Biochemist: How does a binder grip a helical surface where greasy side chains lie among glutamates and arginines? That is the problem at this site on a bacterial DUF2203 domain-containing protein.

The target is: MRLFTVEEARAVLRTLLPEIGRMVAAARRAEQLERRIVAAARTAAKNGHMRDRIPPQDEAGPGELEELRSVLQASLRTIAAAGVEVKDLRRGLVDFPAERAGEVVYLCYEYGEPDIQSWHPADTGYAGRRPLSEF

The starting 69-residue minibinder is: GVDELKKEVKKKIKKRFGSEDDEYDEAIREFIIEQFDDEEILKQILKKIEKAKDPIFFILFILIKALKQ

In silico complex, binder last:
């Protein structure tokens, strides 16, 4: 497991930002397609049009879903190869393993934040994040 | 049987991917599972639940399967 300093994590983050952005966009599009396809299927079933099947109702066929899966897989491989852990694809929440006071902790970043500005203990996750002033 | 496998899939989805903030999305995933009638496909879905790192990969897997059947 790679342990980052704050400076190293920020440098690697700058390199990874385009990939994290692609991951987030693909994840949100996949969620959007799920909701749209199921809503259409529920409407068709309500009208007696479809009973127990999800109809192929627009351009959101298997090809786009397979393409989104490929993008997500590639993004995850690239991010993991840098030693970074993805905690939430849709939010773009990533953790950089680090050390503080002899313990493994995580420098955390959520896509849309200006930079790494917080950390959290291993046992609390993102919910327990603290400012870098306490690092 | 199929009905038993569907119940097991739904239970594992809730255990693995459920949260209080995602009850609507959980209902959507359960609706998708109801569209399958094949024991072998449902067994593949069970295996995928165990291996998936993130719910989005699982969602993509079941959506692609549902659209192709």

Structural biologist: It meets the site mainly with its second and fourth helices. Every structure and outcome here is computed, and none is measured.

Biochemist: Can Ile32 to Arg with Ile56 to Phe be regarded as beneficial?

Structural biologist: No, the pair is predicted to be highly detrimental. Binder Ile32, on helix 2, rests on target Val38, and binder Ile56, on helix 4, on target Ala27. The variant has no reliable placement. Added charge or bulk could disturb these nonpolar contacts, but neither swap can be singled out.

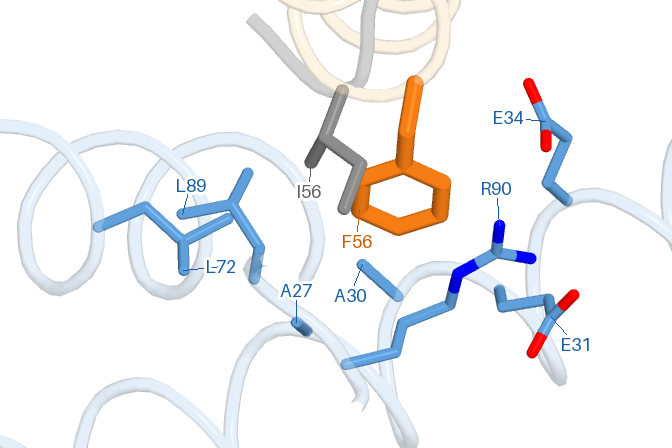
Ile56 to Phe near target Ala27, Ala30 and Leu89, with the old side chain gray, the new one orange and target residues blue. Only one of the repeated predictions is pictured each time, with dashes for its possible hydrogen bonds; the description keeps to bonds found in a majority of the models.

Biochemist: Imagine only Ile56 to His. How would affinity compare?

Structural biologist: Predicted affinity is far lower, again without a dependable pose. A polar ring probably suits target Ala27 less than a branched hydrocarbon does.

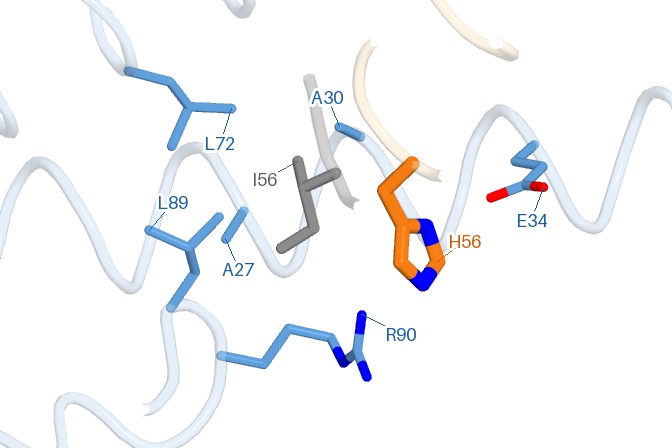
Ile56 to His near target Ala27, Ala30 and Leu89.

Biochemist: Say we engineer Leu67 to Gln, late in helix 4. Gain, loss or no real change?

Structural biologist: A predicted gain, making this the running best. Leucine lies against target Ile37, whereas glutamine only grazes target Gln57, Leu65 and Glu66. Binder Lys68 loses its salt bridge to target Glu66, but binder Phe57 reaches target Leu89 and binder Leu60 reaches target Leu68. The helix may simply seat better.

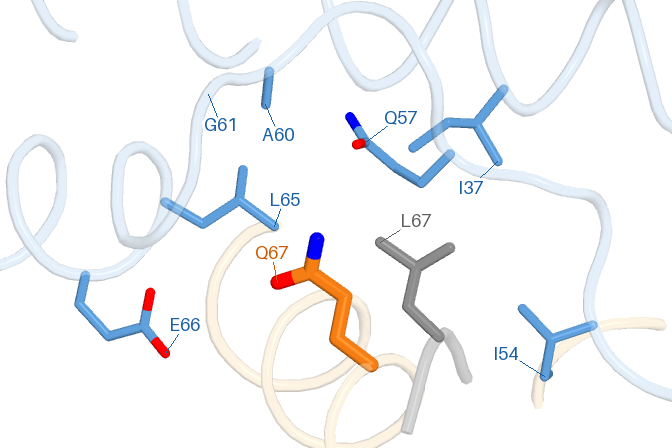
Leu67 to Gln near target Ile37, Gln57, Leu65 and Glu66.

Biochemist: Could Tyr24 to Glu, on helix 2, weaken the interaction?

Structural biologist: Unlikely; predicted binding stays similar, so tyrosine remains. It has no lasting contact, and glutamate merely brushes target Arg35. Binder Lys68 regains target Glu66 while binder Arg29 loses its salt bridge to target Glu34, perhaps an even trade.

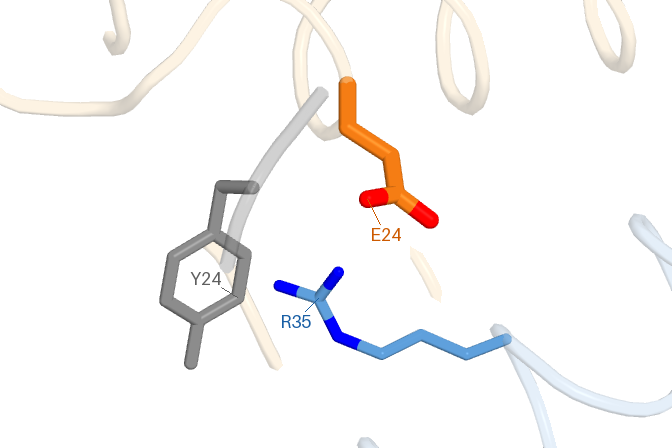
Tyr24 to Glu near target Arg35, with the old binder laid onto the new pose.

Biochemist: Does Leu60 to Tyr reduce affinity?

Structural biologist: Yes, sharply, in the prediction. This helix 4 leucine nestles among target Ala30, Leu65, Leu68 and Arg69. With tyrosine no convincing complex forms, suggesting the hollow cannot take a large ring and its hydroxyl.

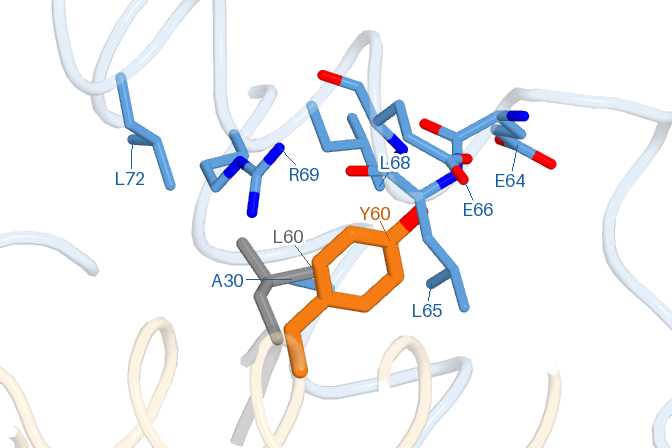
Leu60 to Tyr, laid onto the earlier pose, among target Ala30, Leu65, Leu68 and Arg69.

Biochemist: Can Asp21 to Asn be considered beneficial?

Structural biologist: Yes, it is predicted to help, and it joins Gln67 in the running best. The swap removes a negative charge from a binder loop, but neither residue holds on to the target, so contacts do not explain the gain.

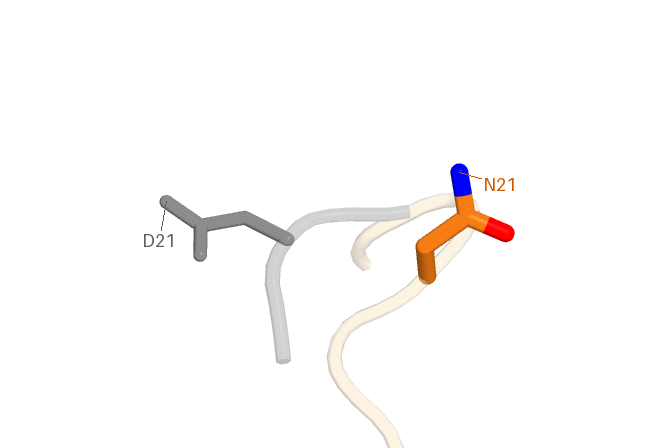
Asp21 to Asn, with the old binder laid onto the new pose and no target residue close enough to draw.

Biochemist: Imagine the running best with Arg29 to His. How does it compare?

Structural biologist: Much lower predicted affinity. From helix 2, arginine forms a salt bridge with target Glu34, which the shorter, mostly neutral histidine hardly reaches. Binder Asp54 also loses its hydrogen bond to the backbone of target Leu89. Reach and positive charge both seem useful here.

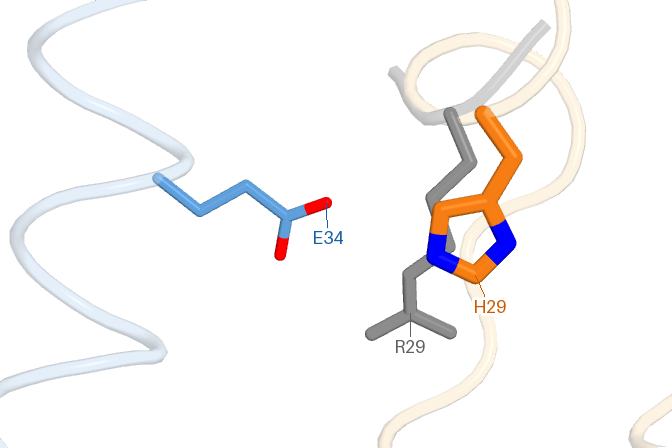
Arg29 to His beside target Glu34.

Biochemist: Say we put Tyr24 to Glu into this running best. Gain, loss or neither?

Structural biologist: A predicted gain this time, and it is kept. Tyrosine here leans on target Arg35, while glutamate has no persistent partner. Binder Asp25 no longer sits near the like-charged target Glu31, which may help. The binder Lys68 bridge to target Glu66 returns too, though it also does when this swap is neutral.

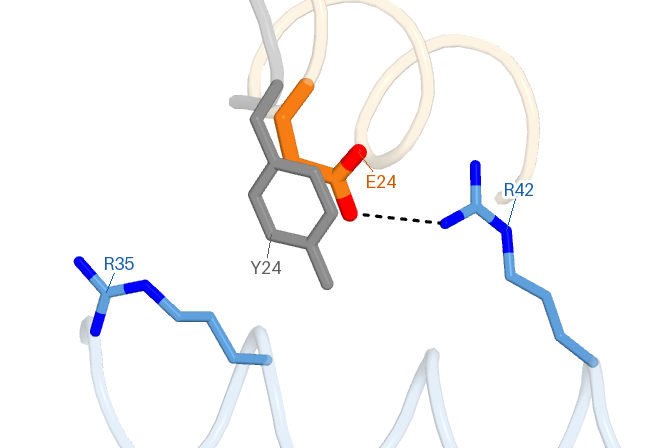
Tyr24 to Glu near target Arg35 and Arg42.

Biochemist: Could Ala66 to Asp weaken the interaction?

Structural biologist: Yes, it is predicted to weaken it greatly, leaving no trustworthy pose. The alanine, on helix 4, touches target Ile54. A carboxylate there would presumably shed water without finding a partner.

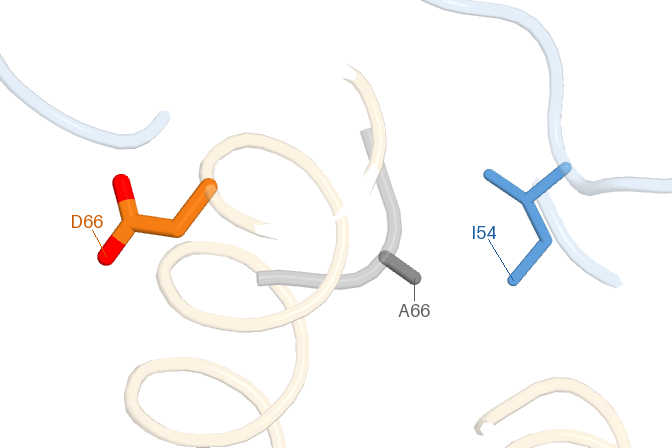
Ala66 to Asp, laid onto the earlier pose, beside target Ile54.

Biochemist: Does Gln35 to Asn reduce affinity?

Structural biologist: No, predicted affinity is about level, and glutamine stays. It lies on target Ile54 from helix 2, while the shorter asparagine skims target Gln57. The pose shifts: binder Ile28 and Arg29 lose their hold on target Glu34, but binder Glu23 pairs with target Arg42, possibly compensating.

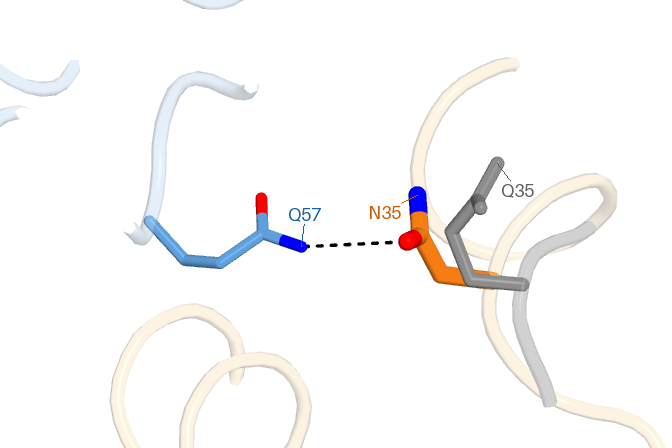
Gln35 to Asn near target Gln57, with the old binder laid onto the new pose.

Biochemist: Can Gln67 to Ser be regarded as beneficial?

Structural biologist: No, it is predicted to be very detrimental. Glutamine by now sits against target Gln57, whereas serine only brushes target Ile54, Pro56 and Pro62. It may be too short for this edge of the interface.

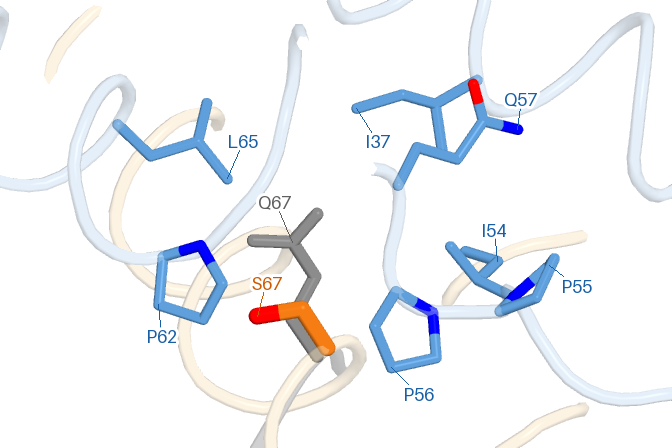
Gln67 to Ser near target Ile54, Pro56, Gln57 and Pro62.

Biochemist: Imagine Pro55 to Gly together with Ile56 to Glu. How would affinity compare?

Structural biologist: Far lower in the model, with no credible docking. Binder Pro55 has no stable contact, but Ile56 now touches target Ala27, Glu31 and Leu89. Glycine could loosen the start of helix 4, and glutamate could upset that packing; this variant cannot separate the two.

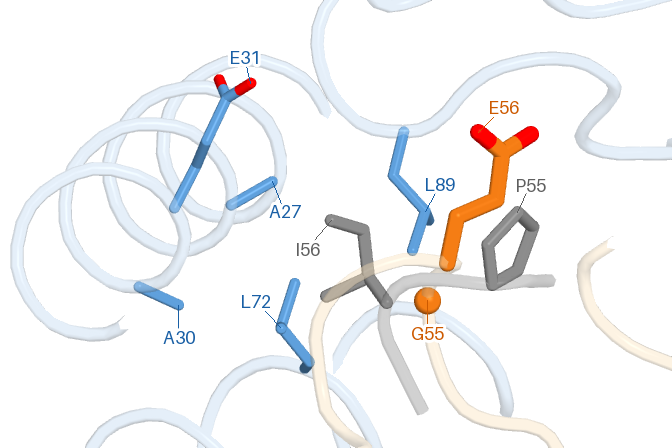
Ile56 to Glu, made with Pro55 to Gly, near target Ala27, Glu31 and Leu89.

Biochemist: Say we engineer Asp25 to Gln and Ala27 to Asp into helix 2. Gain, loss or no change?

Structural biologist: A predicted gain, and both carry forward. Binder Ala27 scarcely meets target Arg42, but aspartate forms a salt bridge with it. Binder Asp25 has no regular contact, while neutral glutamine lightly touches target Glu31 and Glu34. Binder Ile59 and Leu63 also gain packing on target Glu31 and Ile37, respectively. The charges look better matched, though neither swap earns the credit alone.

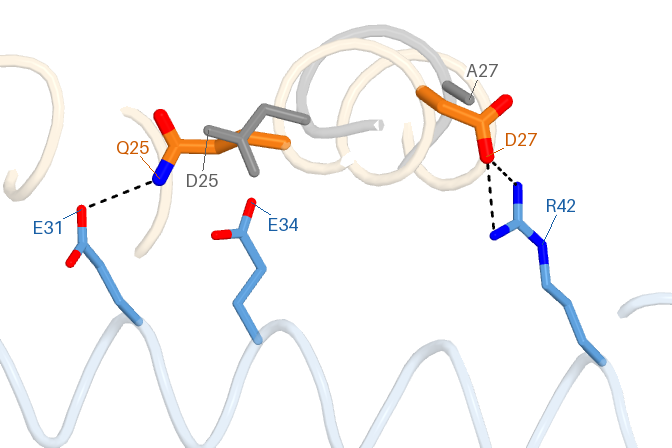
Ala27 to Asp and Asp25 to Gln near target Arg42, Glu31 and Glu34.

Biochemist: Could Ile56 to Glu by itself weaken the interaction?

Structural biologist: Yes, the predicted weakening is large. Glutamate keeps target Leu89 and forms a salt bridge with target Arg90, but gives up target Ala27 and Glu31 and approaches the like-charged target Asp88. An ion pair apparently cannot replace isoleucine's nonpolar fit.

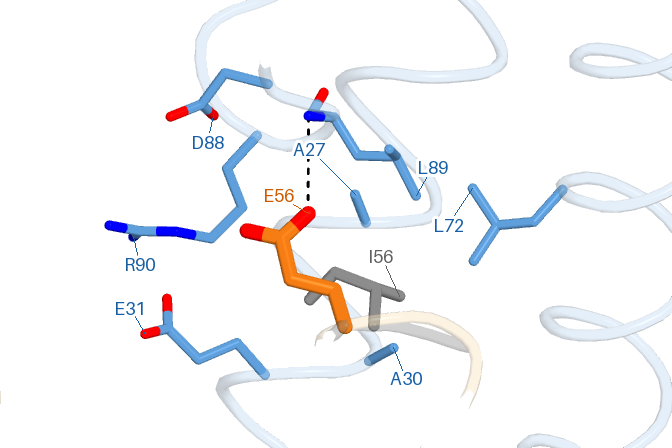
Ile56 to Glu near target Ala27, Asp88, Leu89 and Arg90.

Biochemist: Does Glu24 to Arg reduce affinity?

Structural biologist: No, predicted affinity is essentially unchanged, so glutamate stays. It just grazes target Arg35, and arginine puts a like charge there. A new salt bridge from binder Asp37 to target Arg51 may offset that.

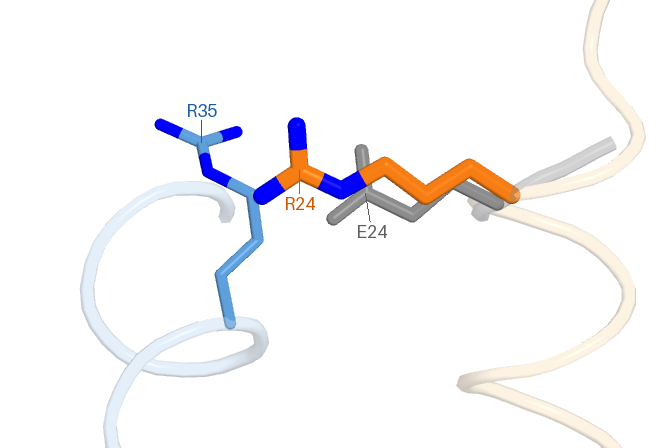
Glu24 to Arg beside target Arg35.

Biochemist: Can Ser19 to Phe with Ile56 to Glu be called beneficial?

Structural biologist: No, a heavy loss is predicted. Neither residue at binder loop position 19 engages the target. Glu56 retains target Ala27 and Leu89 and pairs with target Arg90, yet again sits near target Asp88. Since that swap alone does comparable harm, it is the likely cause.

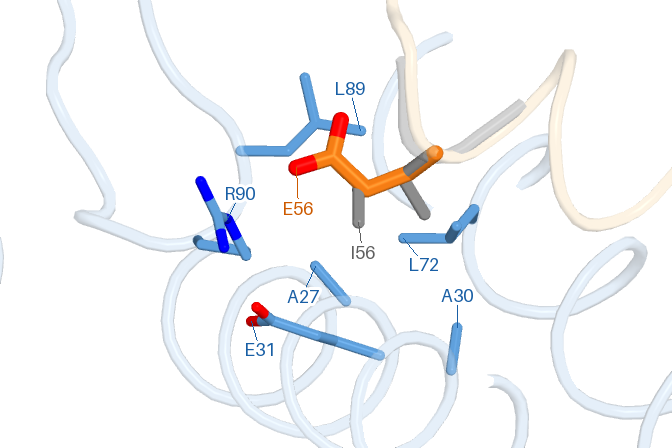
Ile56 to Glu near target Ala27, Leu89 and Arg90.

Biochemist: Which design is best overall?

Structural biologist: The one carrying Asp21 to Asn, Tyr24 to Glu, Asp25 to Gln, Ala27 to Asp and Leu67 to Gln. It is predicted to bind far better than the start, with a confidently modelled interface.

Its sequence is: GVDELKKEVKKKIKKRFGSENDEEQEDIREFIIEQFDDEEILKQILKKIEKAKDPIFFILFILIKAQKQ

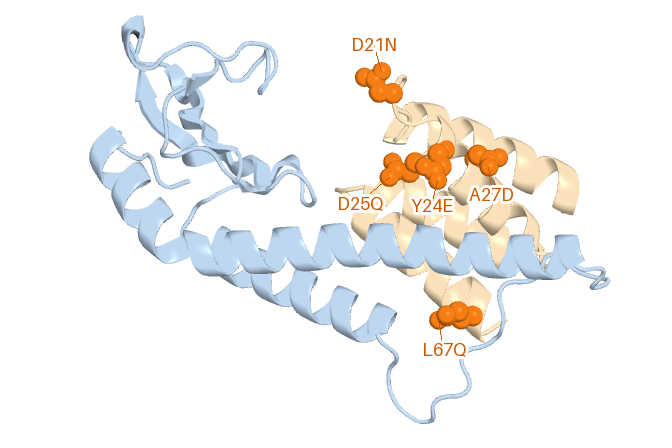
The whole final complex, with the target pale blue, the binder pale orange and side chains that differ from the start as orange spheres.

Biochemist: So what does this target want from a binder?

Structural biologist: The predictions favor a nonpolar core with matched charges around it. On binder helix 4, Ile56 and Leu60 supply aliphatic side chains that fit against target Ala27, Ala30, Leu65 and Leu89, flanked by binder Phe57, Ile59, Leu63 and Ile64. On helix 2, binder Ile28, Phe31 and Ile32 cover target Val38.

At the rim, they favor binder Arg29 facing target Glu34, glutamine at binder position 67 and, as a pair, neutral Gln25 with Asp27 facing target Arg42. Binder positions 24 and 35 look more forgiving. They disfavor histidine or an acid at binder position 56, tyrosine at 60, aspartate at 66, histidine at 29 and serine at 67.